# Side-chain changes in a nanobody modelled against a bacterial DNA helicase

The surface covered by the binder consisted of two helical stretches, one near each end of the target chain, together with part of the loop that forms the C-terminal tail. It mixed nonpolar side chains with charged and polar ones. The target was a bacterial DNA 3'-5' helicase, possibly represented by just one domain, and the binder was a 125-residue nanobody (VHH). All structures and binding effects described here were computed, and none was measured.

Target sequence: MDEALFQTLRAWRLEQAHAQEVPPYVVFHDSHLRAIAAHRPVTLEALSELKGVGPHKLEQYGAAVIELVRKHLGGGANDTQTQD

Starting nanobody sequence: DVQLVESGGGLVQPGGSLRLSCAASGRPVFGLTIGWFRQAPGKEREFVVAIFAAISFSDAVSLEGRFTISRDNAKNTVYLQINSLRPEDTAVYYCASLRLGLSPFSTRPEDFAYWGQGTLVTVSS

Predicted structure:
Amino acid sequence: MDEALFQTLRAWRLEQAHAQEVPPYVVFHDSHLRAIAAHRPVTLEALSELKGVGPHKLEQYGAAVIELVRKHLGGGANDTQTQD
Amino acid sequence: DVQLVESGGGLVQPGGSLRLSCAASGRPVFGLTIGWFRQAPGKEREFVVAIFAAISFSDAVSLEGRFTISRDNAKNTVYLQINSLRPEDTAVYYCASLRLGLSPFSTRPEDFAYWGQGTLVTVSS
């Protein structure tokens, strides 16, 4: 399981939850974010196939989630752990 | 809501290096987009590099490898390592935190809500 992507998704979820003034689970449960981190969907179609991602969540968050996954996959070489 | 304090600027010779610090308070930096911007005399503030969670990003010019962003979550601090300094790197360097709810990868200064006071980097022979 891609732990870095999972934590990135949790960070994003927290910012969304704060901006909307809702608890984080209203955005996504951890289990949904774990599934996203495991499958690393780069299209809305692929994302829509995951359990817990229905039409409403896809419309509201789908583009943002796909951007995160794509940036993570394209930007992984810029990991700050190696440049302390 | 978020407070940022830059430090580490100073006078350096061309070819030298500096590490700038951006100490944050109010929120954990891991969950924020923290970006470094710079403003040279007579120029507009320009984006250098940013970090969000495990992802760092910059424009093509900054990818020359001279500018490296890093973060220490325990100290709630973001760093900018500047190597091979050139006179054209002379500027006031700012760290800033992106407004909540936006794409975490925005690089536009107007999308950043919280700014530090700036730290001056002067590169001269």
């Amino acid at each position: 399981m891609d732990e870095a992507l999972f934590q990135t998704l949790r960070a994003w979820r927290l910012e969304q939850a704060h901006a909307q003034e809702v608890p984080p689970y209203v955005v996504f449960h951890d289990s949904h974010l774990r599934a996203i981190a495991a499958h690393r969907p780069v299209t809305l179609e692929a994302l829509s196939e995951l359990k817990g991602v229905g039409p409403h969540k896809l419309e509201q968050y789908g583009a943002a989630v796909i951007e995160l996954v794509r940036k993570h996959l394209g930007g992984g070489a810029n990991d700050t752990q190696t440049q302390d | 809501d978020v407070q940022l304090v830059e430090s580490g600027g100073g006078l350096v010779q061309p070819g030298g290096s500096l590490r700038l610090s951006c100490a944050a308070s109010g929120r954990p930096v891991f969950g924020l987009t923290i970006g470094w911007f710079r403003q040279a005399p007579g120029k507009e503030r320009e984006f250098v590099v940013a970090i969000f969670a495990a992802i760092s990003f910059s424009d093509a010019v900054s990818l020359e490898g001279r500018f490296t962003i890093s973060r220490d979550n325990a100290k709630n601090t973001v760093y900018l390592q500047i190597n091979s300094l050139r006179p054209e790197d002379t500027a006031v360097y700012y760290c800033a935190s992106l407004r909540l709810g936006l794409s975490p990868f925005s690089t536009r200064p107007e999308d950043f809500a919280y700014w530090g006071q700036g730290t001056l980097v002067t590169v001269s022979s």

Residues are numbered sequentially along each chain, not by an antibody convention. The binding loops are called CDR1, CDR2 and CDR3. Each mutant was made from, and compared with, the best design up to that point, termed the template. Changes always refer to the binder.

## 1. Ser56Tyr

Ser56, in CDR2, only grazed target Asn78. According to the prediction, the Ser56Tyr mutant bound about as well as the template, and the change was not kept. The tyrosine lay against target Gly76 and Ala77, the pose shifted, and the backbone of binder Ala54 gained a hydrogen bond to target Thr8. There was evidently room for a ring here, but contact with the tail seemed to offer little net benefit.

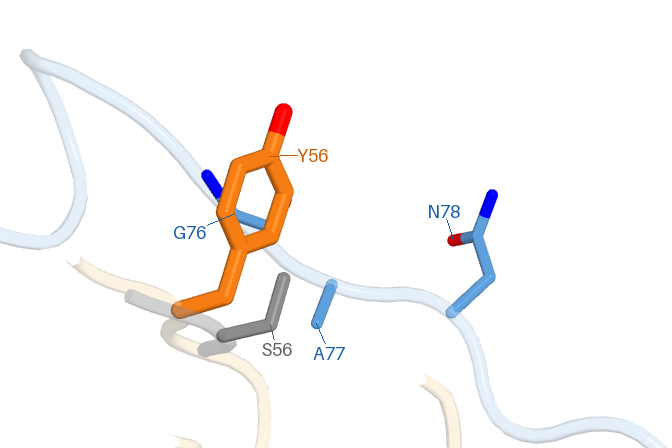
Ser56Tyr beside target Gly76, Ala77 and Asn78, with the old side chain in gray, the new one in orange and target residues in blue. In every panel, a dashed line is a polar contact in that particular model; the text follows the consensus of the predictions, so the two can differ.

## 2. Phe52Val

Phe52, in CDR2, spanned both helices, resting on target Thr8, Ala11, Trp12 and Leu68. The computed effect of Phe52Val on binding was strongly negative, so the template stood. No reliable pose was found. Valine is also hydrophobic, but it was probably too short to fill this largely nonpolar site.

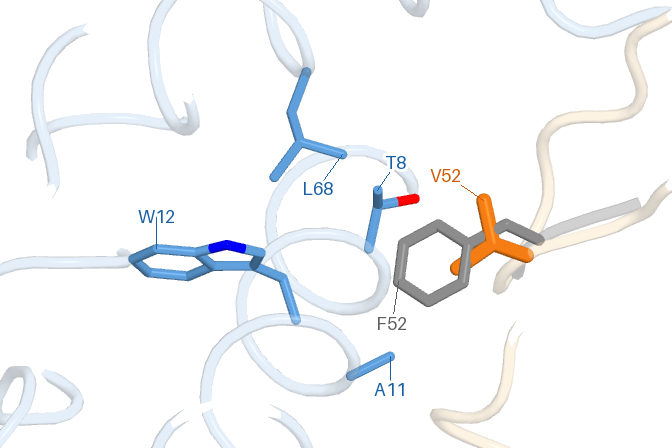
Phe52Val with target Thr8, Ala11, Trp12 and Leu68.

## 3. Ile55Ser

Ile55, also in CDR2, packed against target Lys71 and His72. The Ile55Ser mutant was expected to bind far more weakly than the template and was set aside. Its position on the target was uncertain. Lysine and histidine offer a hydrocarbon chain and a flat ring for packing, which a small, polar serine presumably could not cover.

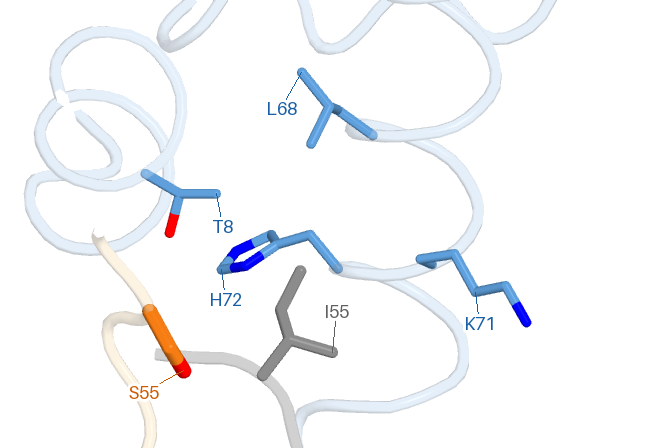
Ile55Ser, laid onto the template's pose, with target Thr8, Leu68, Lys71 and His72.

## 4. Phe105Ala

In CDR3, Phe105 lay on target Glu67, Leu68 and Lys71. In the computational screen, Phe105Ala was predicted to weaken binding greatly, and it was discarded. The mutant could not be placed with confidence. A methyl group probably left the target's leucine and the nonpolar stems of its charged neighbours uncovered.

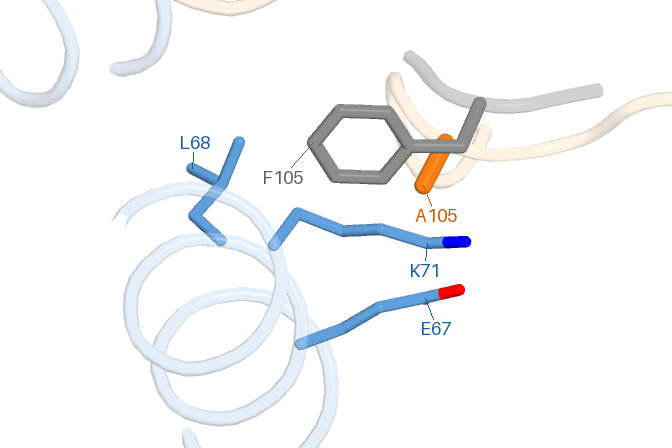
Phe105Ala with target Glu67, Leu68 and Lys71.

## 5. Phe105Lys

The same phenylalanine, in contact with target Glu67, Leu68 and Lys71, was next replaced by lysine. According to the prediction, this mutant bound much worse than the template, which was retained. Again no dependable pose emerged. Lysine could in principle have paired with target Glu67, but placing a charge beside target Leu68 and Lys71 likely cost more than such a pairing could return.

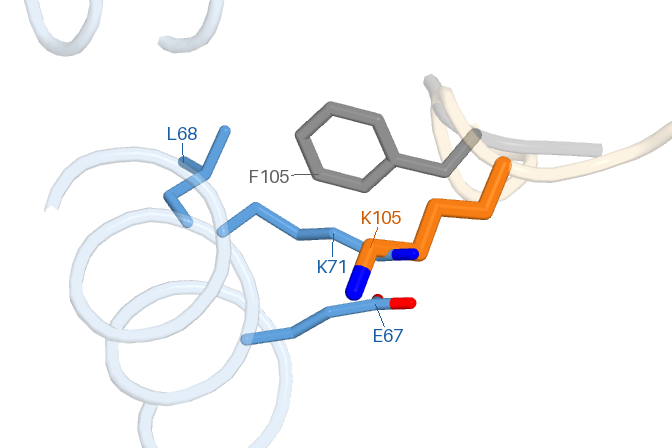
Phe105Lys, laid onto the template's pose, with target Glu67, Leu68 and Lys71.

## 6. Leu100Lys

Leu100, in CDR3, covered target Glu15, His18 and Ala19. The computed outcome of Leu100Lys was negative for binding, though less severe than the preceding losses, and the change was dropped. The model gave no trustworthy pose. Despite the nearby glutamate, this part of the helix appeared to suit a compact nonpolar group better than a flexible, charged one.

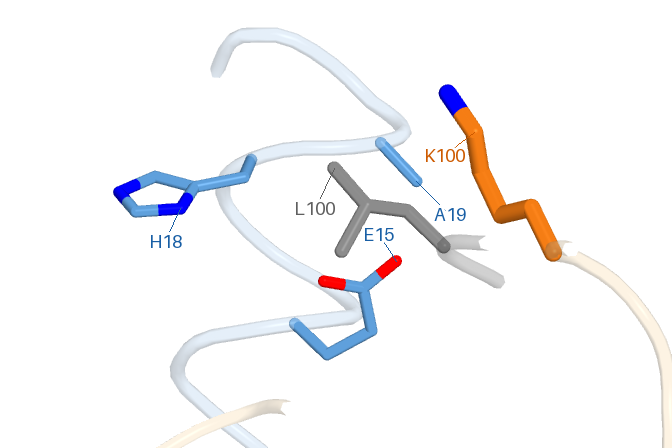
Leu100Lys with target Glu15, His18 and Ala19.

## 7. Ile55Leu

Ile55, the CDR2 residue against target Lys71 and His72, was exchanged for its isomer leucine. The mutant was expected to show far weaker binding than the template and went no further. It lacked a well-defined pose. Since size and hydrophobicity were preserved, shape was the likely cause: isoleucine branches at the carbon next to the backbone, whereas leucine branches one carbon further out.

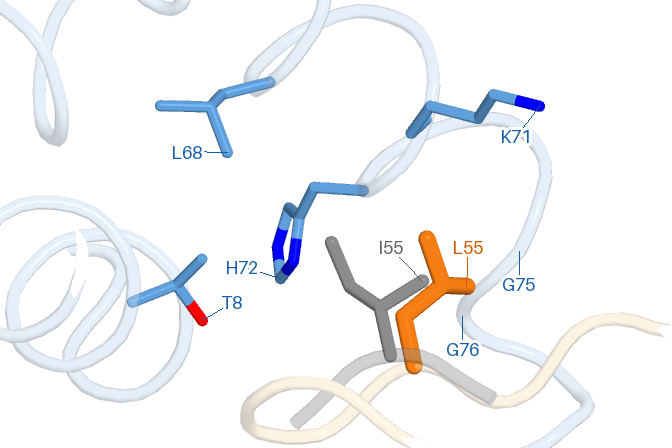
Ile55Leu, laid onto the template's pose, with target Thr8, Leu68, Lys71, His72, Gly75 and Gly76.

## 8. Phe52Ile

Isoleucine replaced the Phe52 ring that sat on target Thr8, Ala11, Trp12 and Leu68. The screen predicted that Phe52Ile would weaken binding sharply, and the template was unchanged. No convincing complex was obtained. One carbon more than valine was apparently still insufficient to bridge the helices.

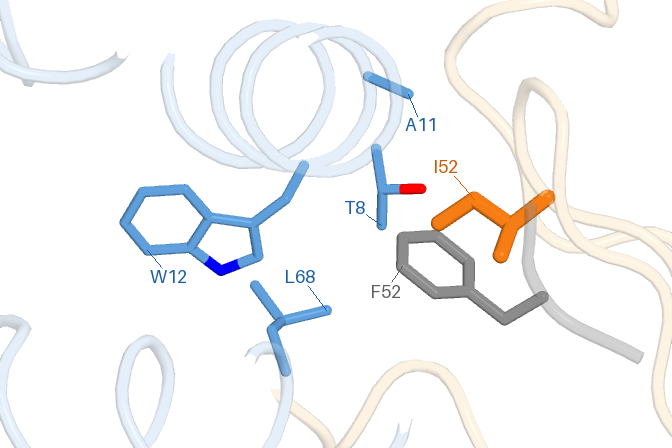
Phe52Ile with target Thr8, Ala11, Trp12 and Leu68.

## 9. Phe52Leu

Phe52 was then changed to leucine, which branches at the same carbon, again facing target Thr8, Ala11, Trp12 and Leu68. According to the prediction, the mutant bound far worse than the template, and it was not adopted. Its pose also remained unresolved. Taken with valine and isoleucine, this suggested that the site needed the breadth and flatness of an aromatic ring, perhaps to fit against target Trp12.

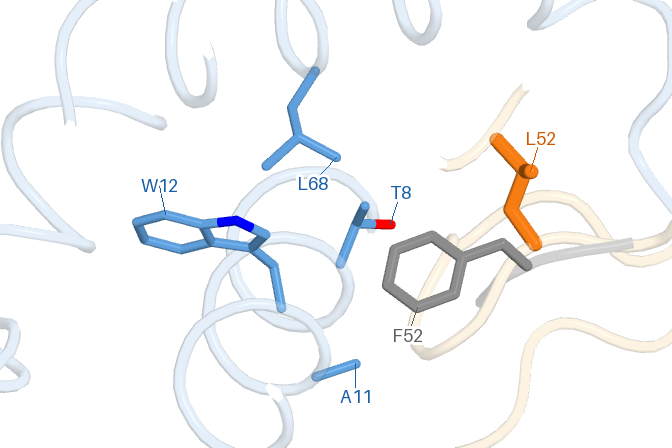
Phe52Leu, laid onto the template's pose, with target Thr8, Ala11, Trp12 and Leu68.

## 10. Phe105Leu

The same substitution was made in CDR3 at Phe105, which touched target Glu67, Leu68 and Lys71. The computed outcome was positive for binding, and Phe105Leu became the template. Leucine kept these partners while the pose shifted. Binder Arg27 gained a salt bridge with target Glu15, and binder Ala54 gained packing on target Ala4 and a backbone hydrogen bond to target Thr8. Unlike alanine or lysine, leucine supplied uncharged bulk, and being smaller than phenylalanine it may have let the binder settle more favorably.

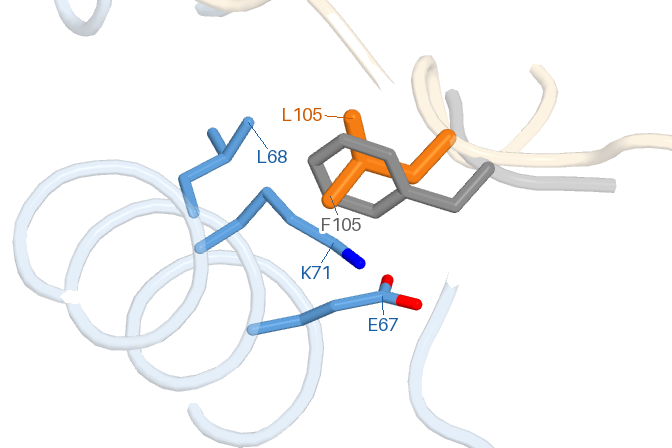
Phe105Leu with target Glu67, Leu68 and Lys71.

## 11. Ser106Thr

The adjacent CDR3 residue, Ser106, made no consistent contact with the target. The Ser106Thr mutant was expected to bind much more weakly than the template, so serine was kept. Threonine made no lasting contact either, but binder Phe57 lost its packing on target Lys71. The contacts did not explain so large an effect; the added methyl group may have disturbed the binder's own loops.

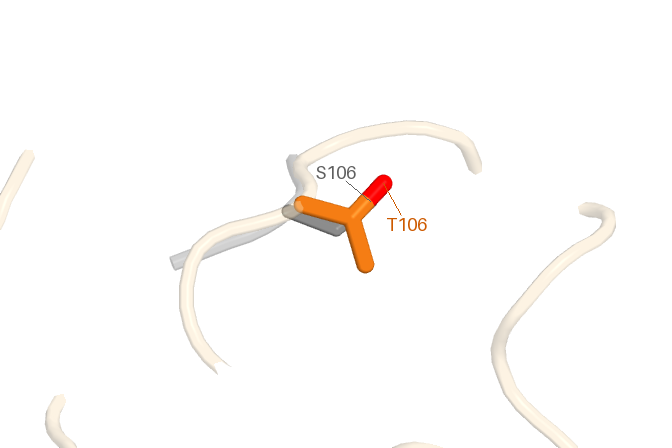
Ser106Thr, with no target residue near enough to be drawn.

## 12. Ala53Gly

Ala53, in CDR2, packed against target Thr8. In the screen, Ala53Gly was predicted to strengthen binding greatly, and it joined Phe105Leu in the template. Glycine only brushed target Thr8 and Ala11. The pose shifted, bringing binder Phe30 onto target Arg10, while the salt bridge from binder Arg27 to target Glu15 and a contact between binder Ile55 and target Leu68 were lost. Removing the methyl group may have relieved crowding against the helix or allowed a more suitable backbone conformation.

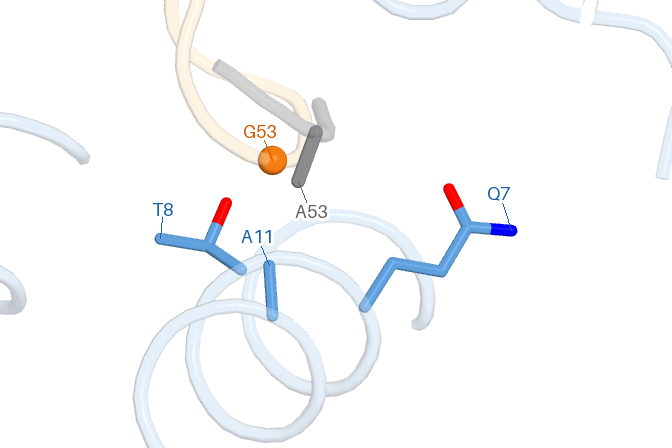
Ala53Gly with target Gln7, Thr8 and Ala11.

## 13. Ser56Asp

In this template, CDR2 residue Ser56 lightly touched target Ala77 and Asp79. According to the prediction, the Ser56Asp mutant bound far worse, and it was rejected. The aspartate made only glancing contact with target Gln81, and binder Leu100 lost its packing on target His18. Because neutral tyrosine had been tolerated, albeit in an earlier template, charge was a plausible cause: the target's tail already carried the acidic Asp79 and Asp84.

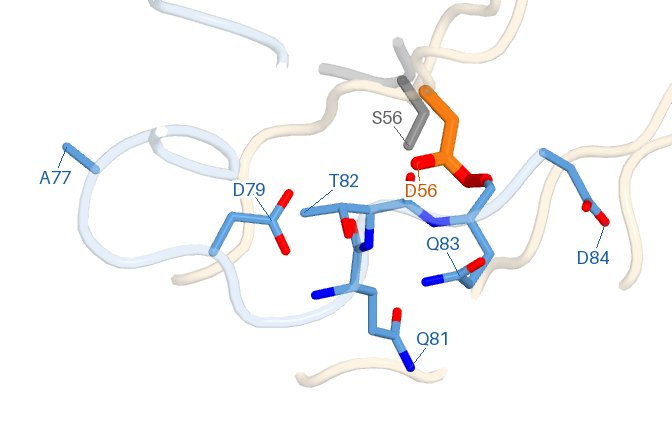
Ser56Asp with target Ala77, Asp79, Gln81, Thr82, Gln83 and Asp84.

## 14. Gly53Leu

Gly53, in CDR2, lay just within reach of target Thr8 and Ala11. The computed effect of Gly53Leu on binding was heavily negative, and glycine stayed. No credible pose was produced. The predicted order of glycine, then alanine, then leucine suggested that the loop ran too close to the helix to accommodate much side chain.

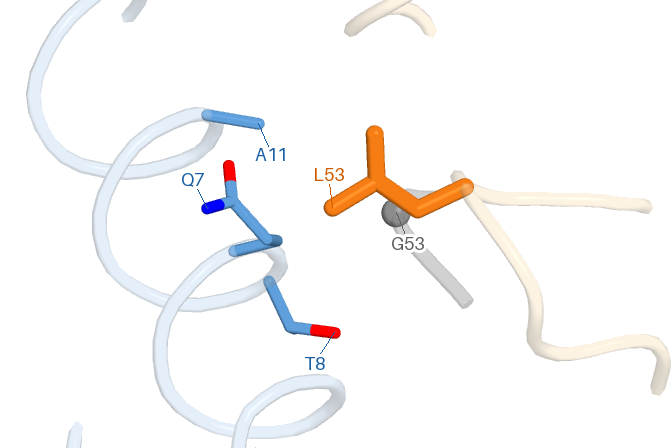
Gly53Leu with target Gln7, Thr8 and Ala11.

## 15. Gly31Pro

Gly31, in CDR1, skimmed target Ala11, Leu14 and Glu15. The Gly31Pro mutant was expected to show much weaker binding than the template and was not carried forward. Proline packed on these same residues, and in the shifted pose binder Phe30 reached target Leu14 and binder Arg27 regained its salt bridge with target Glu15. However, binder Leu100 lost target Glu15 and Ala19, and the backbone of binder Gly101 lost its hydrogen bond to target Glu15. The added bulk in CDR1 seemed to displace CDR3 from more valuable contacts.

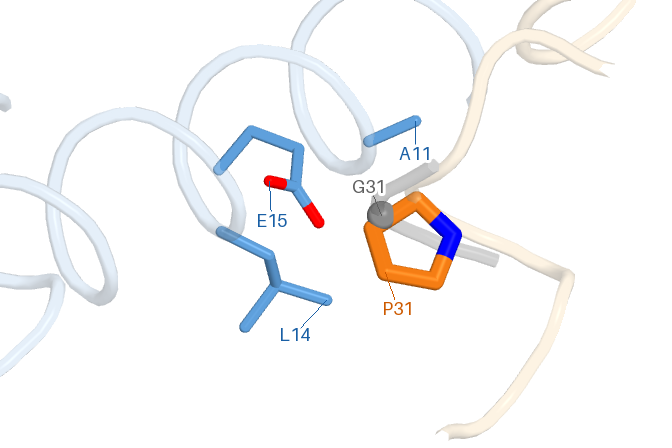
Gly31Pro with target Ala11, Leu14 and Glu15.

## 16. Ile55Asn

Ile55, in CDR2, now rested on target Thr8 as well as Lys71 and His72. The screen predicted that Ile55Asn would weaken binding severely, and the template was retained. The mutant had no reliable placement. Asparagine approaches isoleucine in size but is polar and differently branched; together with serine and leucine, it implied that the site depended on isoleucine's particular nonpolar shape.

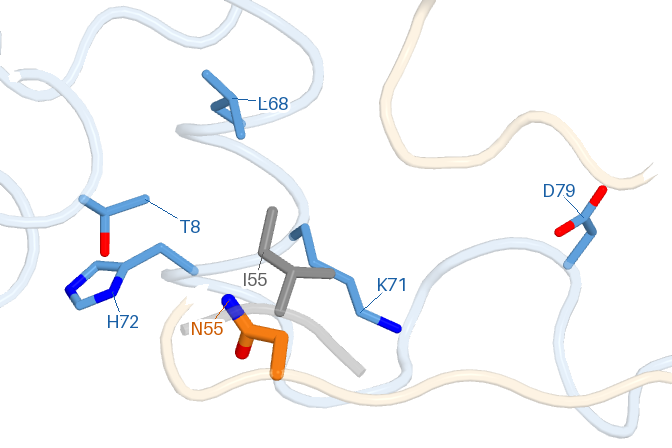
Ile55Asn with target Thr8, Leu68, Lys71, His72 and Asp79.

## 17. Gly31Asn

Asparagine replaced Gly31, the CDR1 residue in faint contact with target Ala11, Leu14 and Glu15. According to the prediction, the mutant bound far worse than the template, and it was not kept. The asparagine packed on target Leu14 and the pose moved. Binder Phe30 exchanged target Arg10 for Gln7, binder Pro104 reached target Trp12, and binder Arg27 again paired with target Glu15. As with proline, the backbone hydrogen bond from binder Gly101 to target Glu15 disappeared. Two such different side chains causing the same loss suggested that this position needed glycine's small size or backbone freedom.

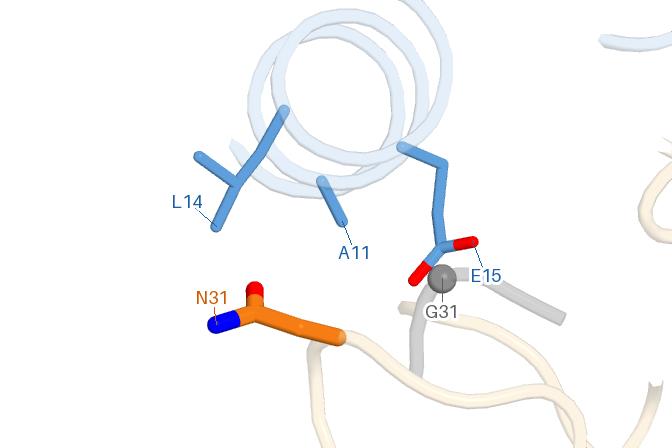
Gly31Asn with target Ala11, Leu14 and Glu15.

## The final design

The best design overall carried Ala53Gly and Phe105Leu. It was predicted to bind far better than the starting nanobody, and its interface was modelled with confidence.

Final sequence: DVQLVESGGGLVQPGGSLRLSCAASGRPVFGLTIGWFRQAPGKEREFVVAIFGAISFSDAVSLEGRFTISRDNAKNTVYLQINSLRPEDTAVYYCASLRLGLSPLSTRPEDFAYWGQGTLVTVSS

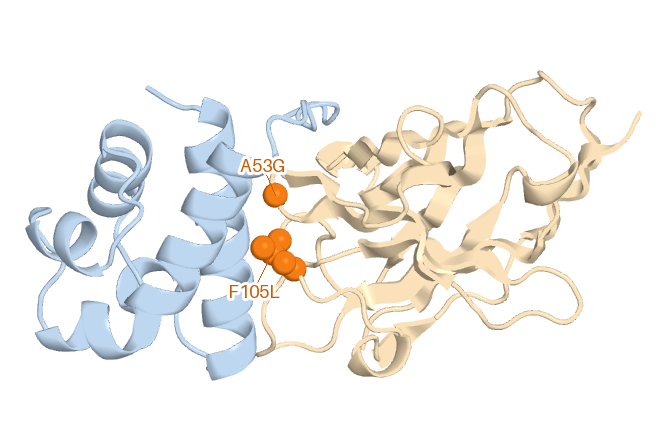
The whole final complex, with the target in pale blue, the binder in pale orange and the side chains that differ from the start as orange spheres.

## What the target wants from a binder

The predictions favored closely fitted nonpolar side chains across the two helices. Binder position 52 needed its aromatic ring over target Thr8, Ala11, Trp12 and Leu68, and position 55 needed isoleucine against target Thr8, Lys71 and His72. Leucine was the best residue tried at position 105, on target Glu67, Leu68 and Lys71, and was preferred to lysine at position 100, on target Glu15, His18 and Ala19. Glycine was favored at binder positions 31 and 53, where the loops passed close to the N-terminal helix.

Modelled hydrogen bonds supported this core, joining the backbones of binder Ala54 and Gly101 to target Thr8 and Glu15, respectively, and binder Ser103 to target Glu67. Binder Phe30, Phe57 and Pro104 added packing, and the framework touched the target's tail, but these positions were not varied.

The predictions argued against smaller aliphatic residues at binder position 52, polar or differently branched residues at 55, alanine at 105, lysine at 100 or 105, aspartate at 56, threonine at 106 and added bulk at 31 or 53. Extra contacts alone were a poor guide: the salt bridge between binder Arg27 and target Glu15 appeared in mutants with both better and worse predicted binding, and the largest predicted gain came from removing a side chain.